# Notebook: a 66-residue minibinder against a flavodoxin family protein

The target has a single tryptophan, at the end of a strand in the middle of the binding site. On one side lies a loop rich in serine, threonine and asparagine; on the other, an arginine. The target is a flavodoxin family protein from Negativicutes, and the sequence may be one domain of it.

Target sequence: MKTLVVYSSLTGNTKQVAQAIFKSLPEGTKLVAVEDLSTNLTDYDLVFVGFWVDRGTADKKAANLLAQLPNKKVALFATLGAYPDSEHAQNSLDNAAALLPEGSVVVNSFICQGKIAKSLAESFKKYPAGHPHAMTPERIAKHQEASKHPDEQDFKKAAEFAKQTYALVKGTINE

Starting binder sequence: MKKYSENDPEYIKLRNKVLRLAKEGKVEEIMELDRKNPDLFEKFMELVDAGYIDEELFEEGVRKGR

In silico complex, binder last:
């Protein structure tokens, strides 16, 4: 079964998840950054498309790719700053899936936290104490948790997602 | 009280400017934007707290805020 992993990443969050997925898949699988994708995709049976969340959907480069993938079995994976079980996470996956043209289907999806921007948090730490937008203990805790991701458990879950997706699609091709 | 969506051009313009200033460490300028744009800045903080602004979005916003 011919499989492609393509990702869109600016800082490496989504790239690291893509690498974990790629390493879990059979020999002969291809890994490519979306900006380096130049080949005819007709021969691929399964395409993993990885994106970071922008405006509640796939980032622009990944969105452009998704809109041009007719007649494909697609697996989505993404990173975002919010918790992966949040409404924002689910809406973002749904909105990305909706970009696919008729004839394509999302066979599975995976999402995990990516790192939060440290510079932004550091700026709010310099606000005067008591200011409504100063860093509170709650905000500090959320930023500290997100700063750990993507972590080794996220990579393990991404690998499990990839293996399950591959097996699912391979089973449907044999039907 | 005016409500903004995350797709509102005025919100996005403010967000990208704040992200650029944050990368540059210009906290006093961020606080001035906060003071001058209370409704837009409140939307920005809501989305920061909800985790909408990760490193990937931050990098894109800094580029667009120049």
């Amino acid at each position: 079964m011919k499989t492609l992993v393509v990702y869109s990443s600016l800082t490496g969050n989504t790239k690291q998840v893509a690498q974990a997925i790629f390493k879990s898949l059979p020999e002969g699988t291809k890994l490519v950054a979306v900006e380096d994708l130049s080949t005819n995709l007709t021969d691929y049976d399964l395409v993993f498309v990885g994106f970071w969340v922008d405006r509640g959907t796939a980032d622009k480069k990944a969105a452009n790719l998704l809109a041009q993938l007719p007649n494909k079995k697609v697996a989505l994976f993404a990173t975002l700053g919010a918790y992966p079980d949040s409404e924002h996470a689910q809406n973002s996956l749904d909105n990305a899936a909706a970009l696919l043209p008729e004839g394509s289907v999302v066979v599975n999806s995976f999402i995990c936290q990516g790192k939060i921007a440290k510079s932004l948090a550091e700026s709010f730490k310099k606000y005067p104490a008591g200011h409504p937008h100063a860093m509170t203990p709650e905000r500090i805790a959320k930023h500290q948790e997100a700063s750990k991701h993507p972590d080794e458990q996220d990579f393990k879950k991404a690998a499990e997602f990839a293996k399950q997706t591959y097996a699912l699609v391979k089973g449907t091709i044999n039907e | 009280m005016k409500k903004y969506s995350e797709n509102d051009p005025e919100y996005i313009k403010l967000r990208n400017k704040v992200l650029r200033l944050a990368k540059e460490g210009k906290v006093e300028e961020i606080m001035e934007l906060d003071r001058k744009n209370p409704d837009l800045f409140e939307k920005f903080m809501e989305l920061v707290d909800a985790g909408y602004i990760d490193e990937e979005l931050f990098e894109e916003g800094v580029r667009k805020g120049r």

The tryptophan is target Trp52, the loop runs from target Ser9 to Thr14, and the arginine is target Arg55. Further along, the site takes in target Leu120, Phe124, Lys125, Lys126, Tyr127 and His133. The binder is a bundle of four helices. In the starting design, helix 4 lies against the loop and Trp52, while helices 2 and 3 cover the region from Leu120 to His133.

The structures and the binding outcomes here are all computed, not measured, and may be mistaken.

## 1. Val27Glu and Glu60Tyr

Val27Glu with Glu60Tyr may render the binder more potent at binding the target than the starting design, so both changes are kept. On helix 2, Val27 packs on target Ser123, Lys126 and Tyr127. Glu27 gives up Tyr127 but touches Phe124 and Lys125, and its side chain hydrogen-bonds to the backbone of Lys125 and Lys126. On helix 4, Glu60 packs on target Trp52; Tyr60 packs on Trp52 and Leu10. An acid probably suits a patch with two lysines, though the two changes are not tested apart.

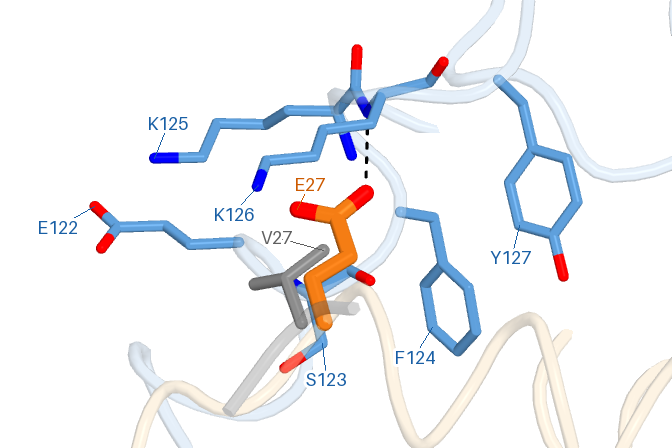
Close-up of Val27Glu, with the old side chain in gray, the new one in orange and target residues Ser123, Phe124, Lys125, Lys126 and Tyr127 among those in blue. Here and below, any dashes link polar atoms that lie close in one sampled model; the text counts only contacts that most of the models share.

## 2. Glu6Leu, Glu27Ala and Tyr52Phe

In silico, the affinity of the Glu6Leu, Glu27Ala, Tyr52Phe variant declines relative to the best design so far, and the changes are dropped. Ala27 keeps its packing on target Ser123 and Lys126 but loses the hydrogen bonds to the lysine backbones. Nearby, binder Glu28 loses its salt bridge with target Lys126. In the loop before helix 1, Leu6 still packs on target Arg55 but no longer hydrogen-bonds to the backbone of Gly56. Phe52, in the loop before helix 4, stays on target His88 as Tyr52 does. Alanine is likely too small and too neutral to replace an acid beside the lysines.

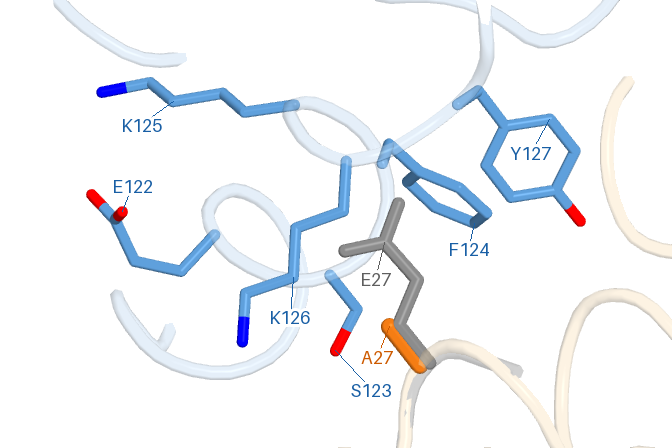
Close-up of Glu27Ala beside target Ser123, Phe124, Lys125, Lys126 and Tyr127.

## 3. Arg15Tyr, Met45Trp and Arg63Ile

When Arg15Tyr, Met45Trp and Arg63Ile are introduced together, the complex with the target is predicted to be much weaker, and the best design so far stands. In that design, Arg15 on helix 1 forms a salt bridge with target Asp54, Met45 on helix 3 packs on target Phe124 and His133, and Arg63 on helix 4 makes only slight contact with target Leu10. The model does not settle on a reliable pose for the variant, so its new contacts cannot be read. One plausible loss is the charge pairing with Asp54, which tyrosine cannot supply.

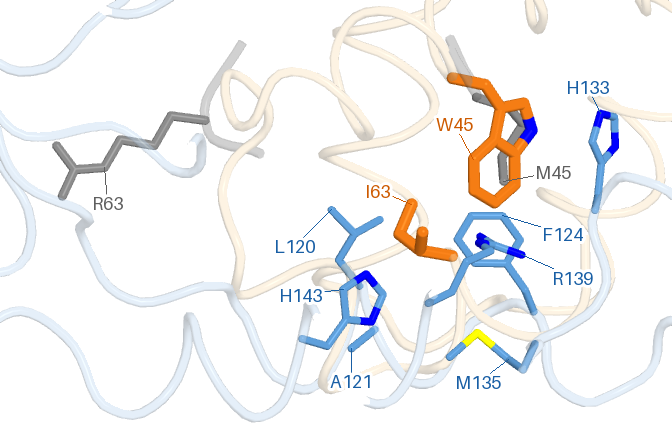
Close-up of Met45Trp and Arg63Ile, with the variant laid onto the earlier design's pose, near target Leu120, Phe124, His133 and Arg139.

## 4. Glu6Leu, Asp54Glu and Glu56Lys

For binding to the target, the combination of Glu6Leu, Asp54Glu and Glu56Lys is predicted to be very harmful, and none of it is carried forward. Binder Glu56, on helix 4, has the richest set of contacts in the design: its side chain hydrogen-bonds to target Ser9, Thr11 and Thr14 and to the backbone of the same loop, and it packs on Trp52. Binder Asp54, in the loop just before, packs on target Leu80. No dependable pose emerges for the variant. Lysine reverses the charge at position 56, which probably disrupts that hydrogen-bonding network, but the three changes are not separated.

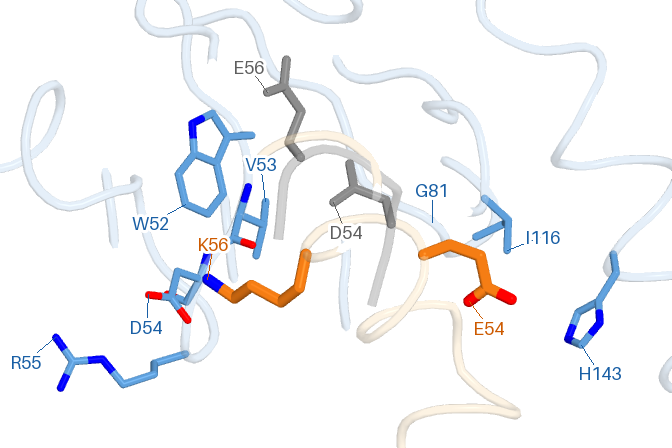
Close-up of Glu56Lys and Asp54Glu, with the variant laid onto the earlier design's pose, near target Trp52, Val53, Gly81 and Ile116.

## 5. Glu42Lys, Ile53Val and Tyr60Asn

Against the target, the Glu42Lys, Ile53Val, Tyr60Asn variant is predicted to perform far worse than the best design so far, which remains in place. On helix 3, Glu42 hydrogen-bonds to target His133. Ile53, in the loop before helix 4, packs on target Leu120, and Tyr60 packs on target Leu10 and Trp52. The variant's pose is too uncertain to show what replaces these contacts. Asparagine is smaller than tyrosine and lacks its aromatic ring, so it probably covers Trp52 less well; the other two changes may matter as much.

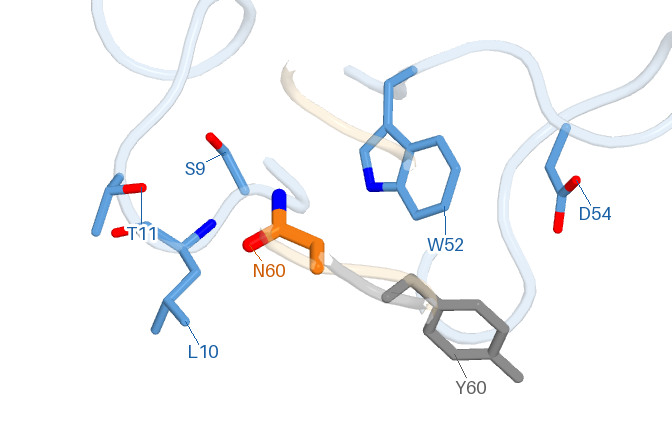
Close-up of Tyr60Asn beside target Ser9, Leu10, Thr11, Trp52 and Asp54.

## 6. Asn7Glu, Asp34Val and Asp54Val

Asn7Glu, Asp34Val and Asp54Val together may render the binder far less potent at binding the target than the best design so far, and they are set aside. Asn7, in the first loop, packs on target Arg55. Asp34, on helix 2, hydrogen-bonds to target Tyr127 and His133, and binder Asp54 packs on target Leu80. The model again gives no trustworthy pose. A likely contributor is valine at position 34, whose side chain cannot hydrogen-bond to Tyr127 or His133.

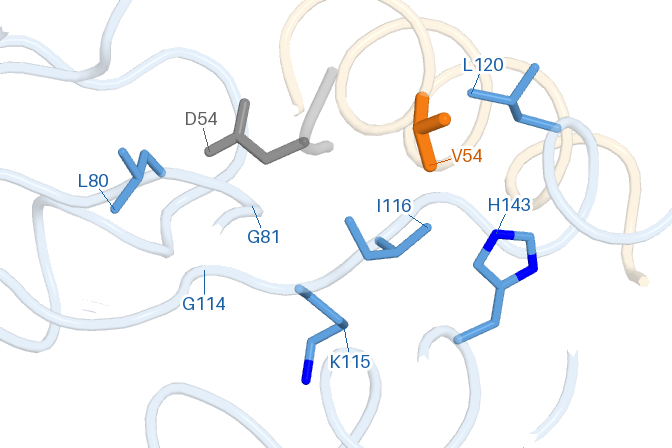
Close-up of Asp54Val, with the variant laid onto the earlier design's pose, near target Leu80, Gly81, Lys115 and Ile116.

## 7. Asn7Asp and Glu56Asp

In silico, the affinity of the Asn7Asp, Glu56Asp variant declines relative to the best design so far, so neither change is kept. This pose can be read. Asp7 gains a salt bridge with target Arg55. Asp56 still hydrogen-bonds to target Thr11 and to the backbone of Leu10 and Thr11, and still packs on Trp52, but it loses Ser9, Asn13 and Thr14. Aspartate carries the same charge as glutamate on a shorter side chain, which probably explains its smaller reach along the loop.

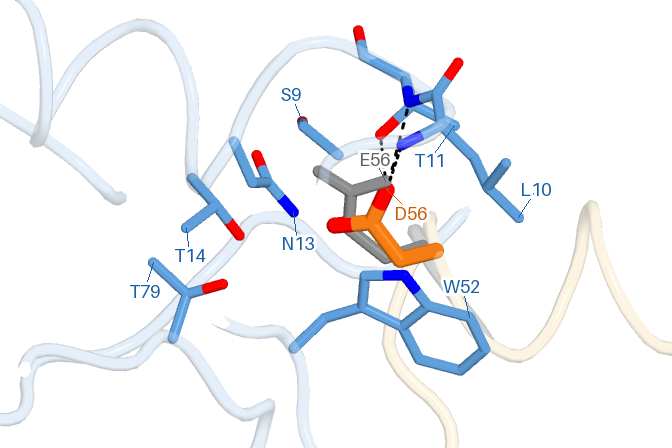
Close-up of Glu56Asp beside target Ser9, Leu10, Thr11, Asn13, Thr14 and Trp52.

## 8. Leu57Asn and Phe58Met

When Leu57Asn and Phe58Met are introduced, the complex with the target is predicted to be about as tight as before, and the best design so far is unchanged. Both residues sit on helix 4. Leu57 packs on target Trp52 and Asp54; Asn57 keeps Trp52, leaves Asp54 and hydrogen-bonds to the backbone of Val53. Phe58 packs on target Ala117 and Leu120, while Met58 makes only light contact there. The new hydrogen bond and the thinner packing may roughly cancel.

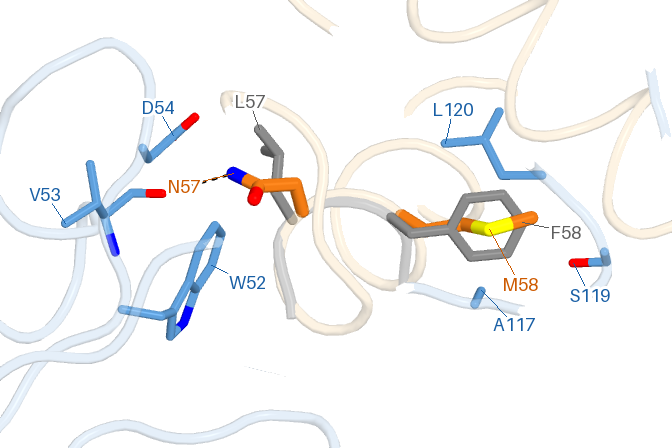
Close-up of Leu57Asn and Phe58Met beside target Trp52, Val53, Asp54, Ala117 and Leu120.

## 9. Glu6Leu, Ile12Leu and Leu57Asn

For binding to the target, Glu6Leu, Ile12Leu and Leu57Asn together are predicted to be beneficial, and all three join the best design so far. Leu6 packs on target Arg55 without the earlier hydrogen bond to the backbone of Gly56. On helix 1, Leu12 touches Arg55 only lightly. Asn57 again packs on target Trp52 and hydrogen-bonds to the backbone of Val53, and binder Glu55 gains a hydrogen bond to Thr11. Against that, Glu27 loses its hydrogen bonds to the lysine backbones. The contacts do not show which change brings the gain.

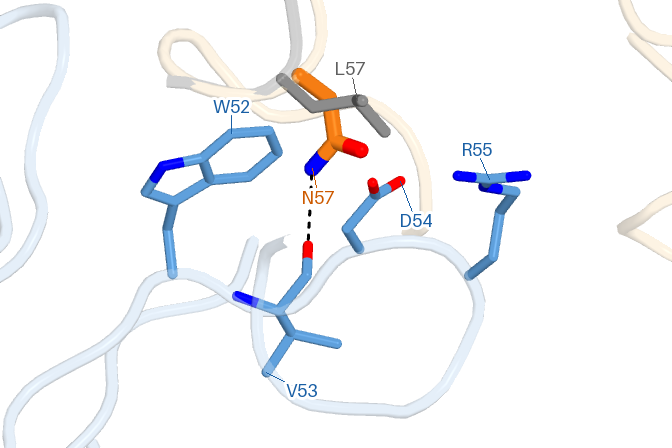
Close-up of Leu57Asn beside target Trp52, Val53, Asp54 and Arg55.

## 10. Arg15Pro and Glu56Asp

Against the target, the Arg15Pro, Glu56Asp variant is predicted to perform far worse than the best design so far, and it is not carried forward. Arg15 now lies close to target Arg55, a pairing of like charges. Glu56 still spans the target loop from Ser9 to Thr14 and packs on Trp52. The variant has no reliable pose to compare. Proline tends to break helices, so placing it within helix 1 may disturb the binder's own fold.

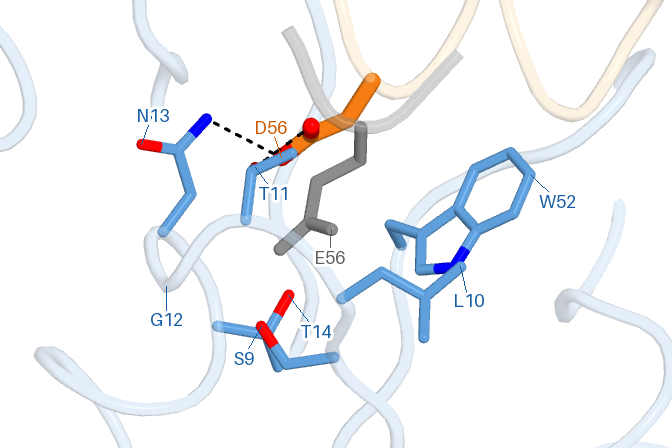
Close-up of Glu56Asp beside target Ser9, Leu10, Thr11, Asn13, Thr14 and Trp52.

## 11. Glu56Asp and Asn57Tyr

Glu56Asp with Asn57Tyr may render the binder far less potent at binding the target than the best design so far, which is retained. Here the pose is readable. Asp56 holds on to target Leu10, Thr11 and Trp52 but loses Ser9, Asn13 and Thr14. Tyr57 packs on target Trp52 and Asp54 but gives up the hydrogen bond to the backbone of Val53. Binder Glu55 also loses its hydrogen bond to Thr11. Fewer polar contacts along the loop probably contribute, with the share of each change unknown.

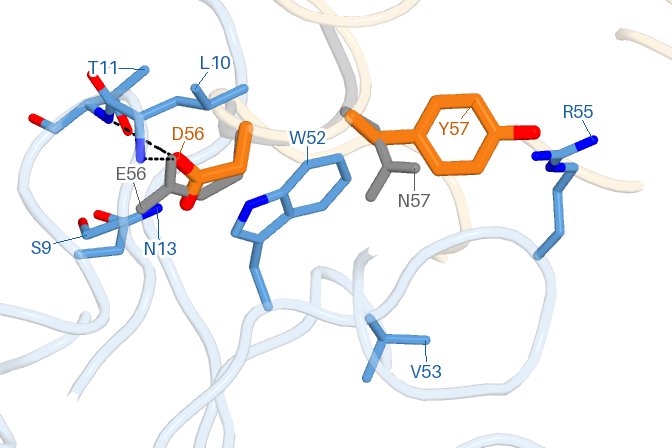
Close-up of Glu56Asp and Asn57Tyr beside target Ser9, Thr11, Asn13, Trp52 and Val53.

## 12. Leu6Thr, Asp54Leu and Glu56Ala

In silico, the affinity of the Leu6Thr, Asp54Leu, Glu56Ala variant declines sharply relative to the best design so far, and the changes are discarded. Leu6 packs on target Arg55, binder Asp54 packs on target Leu80, and Glu56 anchors the loop. The predicted pose is not firm enough to give new contacts. Alanine has no polar group in its side chain, so the hydrogen bonds made by Glu56 cannot be replaced at that position; this probably accounts for part of the drop.

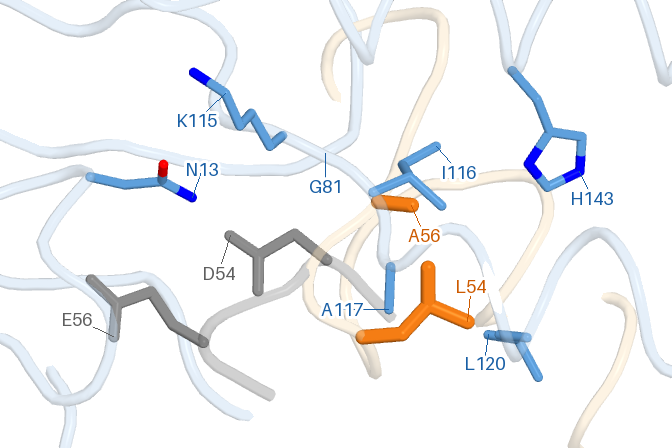
Close-up of Glu56Ala and Asp54Leu, with the variant laid onto the earlier design's pose, near target Asn13, Gly81, Lys115 and Ile116.

## 13. Glu42Asp, Asn57His and Phe58Met

When Glu42Asp, Asn57His and Phe58Met are introduced, the complex with the target is predicted to be weaker, so the best design so far stays as it is. The changed residues keep their listed contacts: Asp42 with target His133, His57 with Trp52 and the backbone of Val53, and Met58 with Ala117 and Leu120. The losses are in the neighboring loop, where binder Ile53 leaves target Leu120 and binder Asp54 leaves Leu80. Nothing in the contacts says which change causes this.

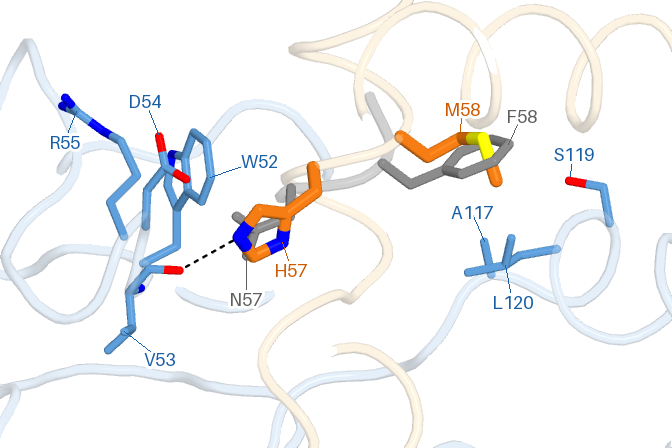
Close-up of Asn57His and Phe58Met beside target Trp52, Val53, Ala117 and Leu120.

## 14. Arg15Ala, Lys23Met and Asp34Asn

For binding to the target, Arg15Ala, Lys23Met and Asp34Asn together are predicted to be very harmful, and none is kept. Arg15 sits near target Arg55, Lys23 on helix 1 just reaches Ser119, and Asp34 hydrogen-bonds to Tyr127 and His133. No pose is predicted with confidence. Asparagine is close to aspartate in size but has no charge, which may weaken the pairing with His133. The contacts of Arg15 and Lys23 offer no clear reason.

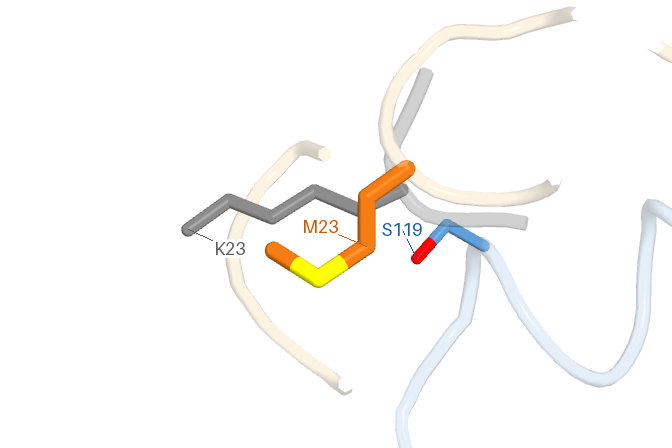
Close-up of Lys23Met, with the variant laid onto the earlier design's pose, near target Ser119.

## 15. Leu14Phe and Phe58Met

Against the target, the Leu14Phe, Phe58Met variant is predicted to perform better than the best design so far, and it takes that place. Position 14, on helix 1, has no steady contact with the target before or after the change. Met58 keeps its packing on target Ala117 but loses Leu120, while binder Phe44 on helix 3 gains packing on Phe124. These small shifts do not explain the gain, and the two changes are not tested apart.

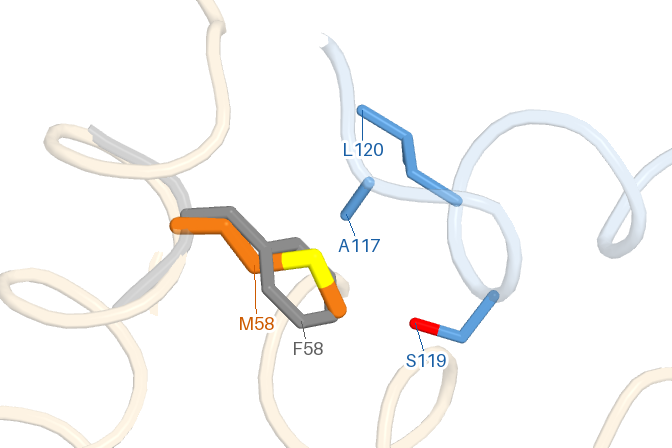
Close-up of Phe58Met beside target Ala117, Ser119 and Leu120.

## 16. Leu19Tyr, Ile30Gln and Glu56Gln

Leu19Tyr, Ile30Gln and Glu56Gln together may render the binder far less potent at binding the target than the best design so far, and they are not adopted. Tyr19 still packs on target Leu120, and Gln30 on helix 2 gains hydrogen bonds to Ser123 and Tyr127. Gln56 packs on Thr11, Asn13 and Trp52 and hydrogen-bonds to Thr79, but loses its hydrogen bonds to Ser9, Thr11 and the loop backbone. Glutamine nearly matches glutamate in size, so the missing charge is a likely factor.

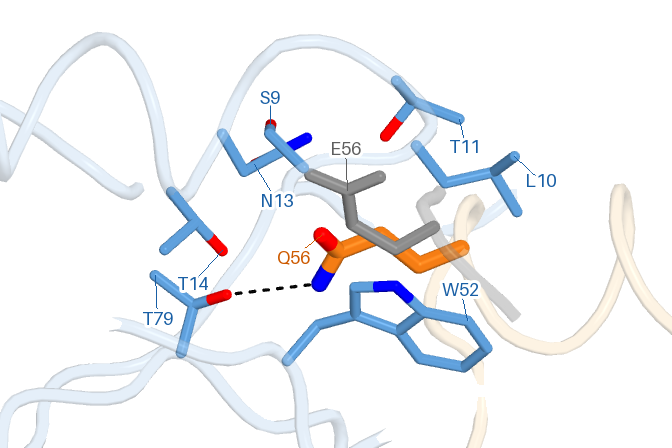
Close-up of Glu56Gln beside target Ser9, Thr11, Asn13, Thr14, Trp52 and Thr79.

## The best design and what this target wants

The best design overall is the one reached with Leu14Phe and Phe58Met. It also carries Val27Glu, Glu60Tyr, Glu6Leu, Ile12Leu and Leu57Asn, and is predicted to bind far better than the starting design.

Final binder sequence: MKKYSLNDPEYLKFRNKVLRLAKEGKEEEIMELDRKNPDLFEKFMELVDAGYIDEENMEYGVRKGR

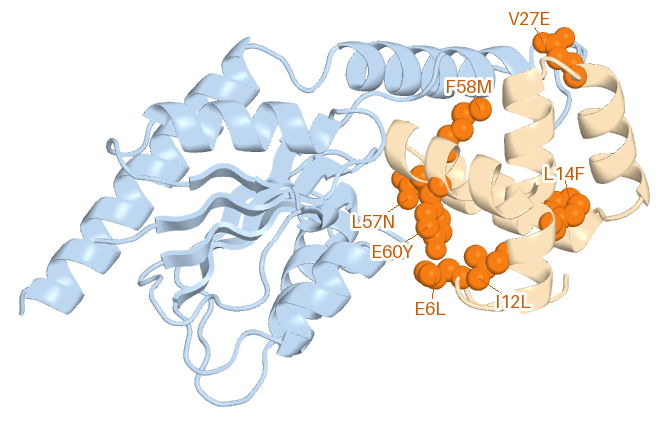
The whole final complex, target in pale blue and binder in pale orange, with the side chains that differ from the start as orange spheres.

The predictions favor a glutamate at binder position 56, facing the target's Ser9 to Thr14 loop beside Trp52. Aspartate, lysine, alanine and glutamine all appear in designs that do worse, always alongside other changes. Next to it, position 60 favors a tyrosine over Trp52 and Leu10. Position 57 accepts asparagine, while the designs with tyrosine or histidine there fall behind.

Near target Lys125 and Lys126, an acid at position 27 looks better than alanine. Toward Tyr127 and His133, the safest course is to keep aspartate at 34 and glutamate at 42, and to avoid a lysine at 42. Binder Asp54, against target Leu80, is best left alone: glutamate, valine and leucine all come with large predicted losses. So do tyrosine, proline and alanine at Arg15, for reasons the contacts leave open. Leucine at 6 and methionine at 58 appear in both better and worse designs, so their effect depends on, or is hidden by, what changes with them.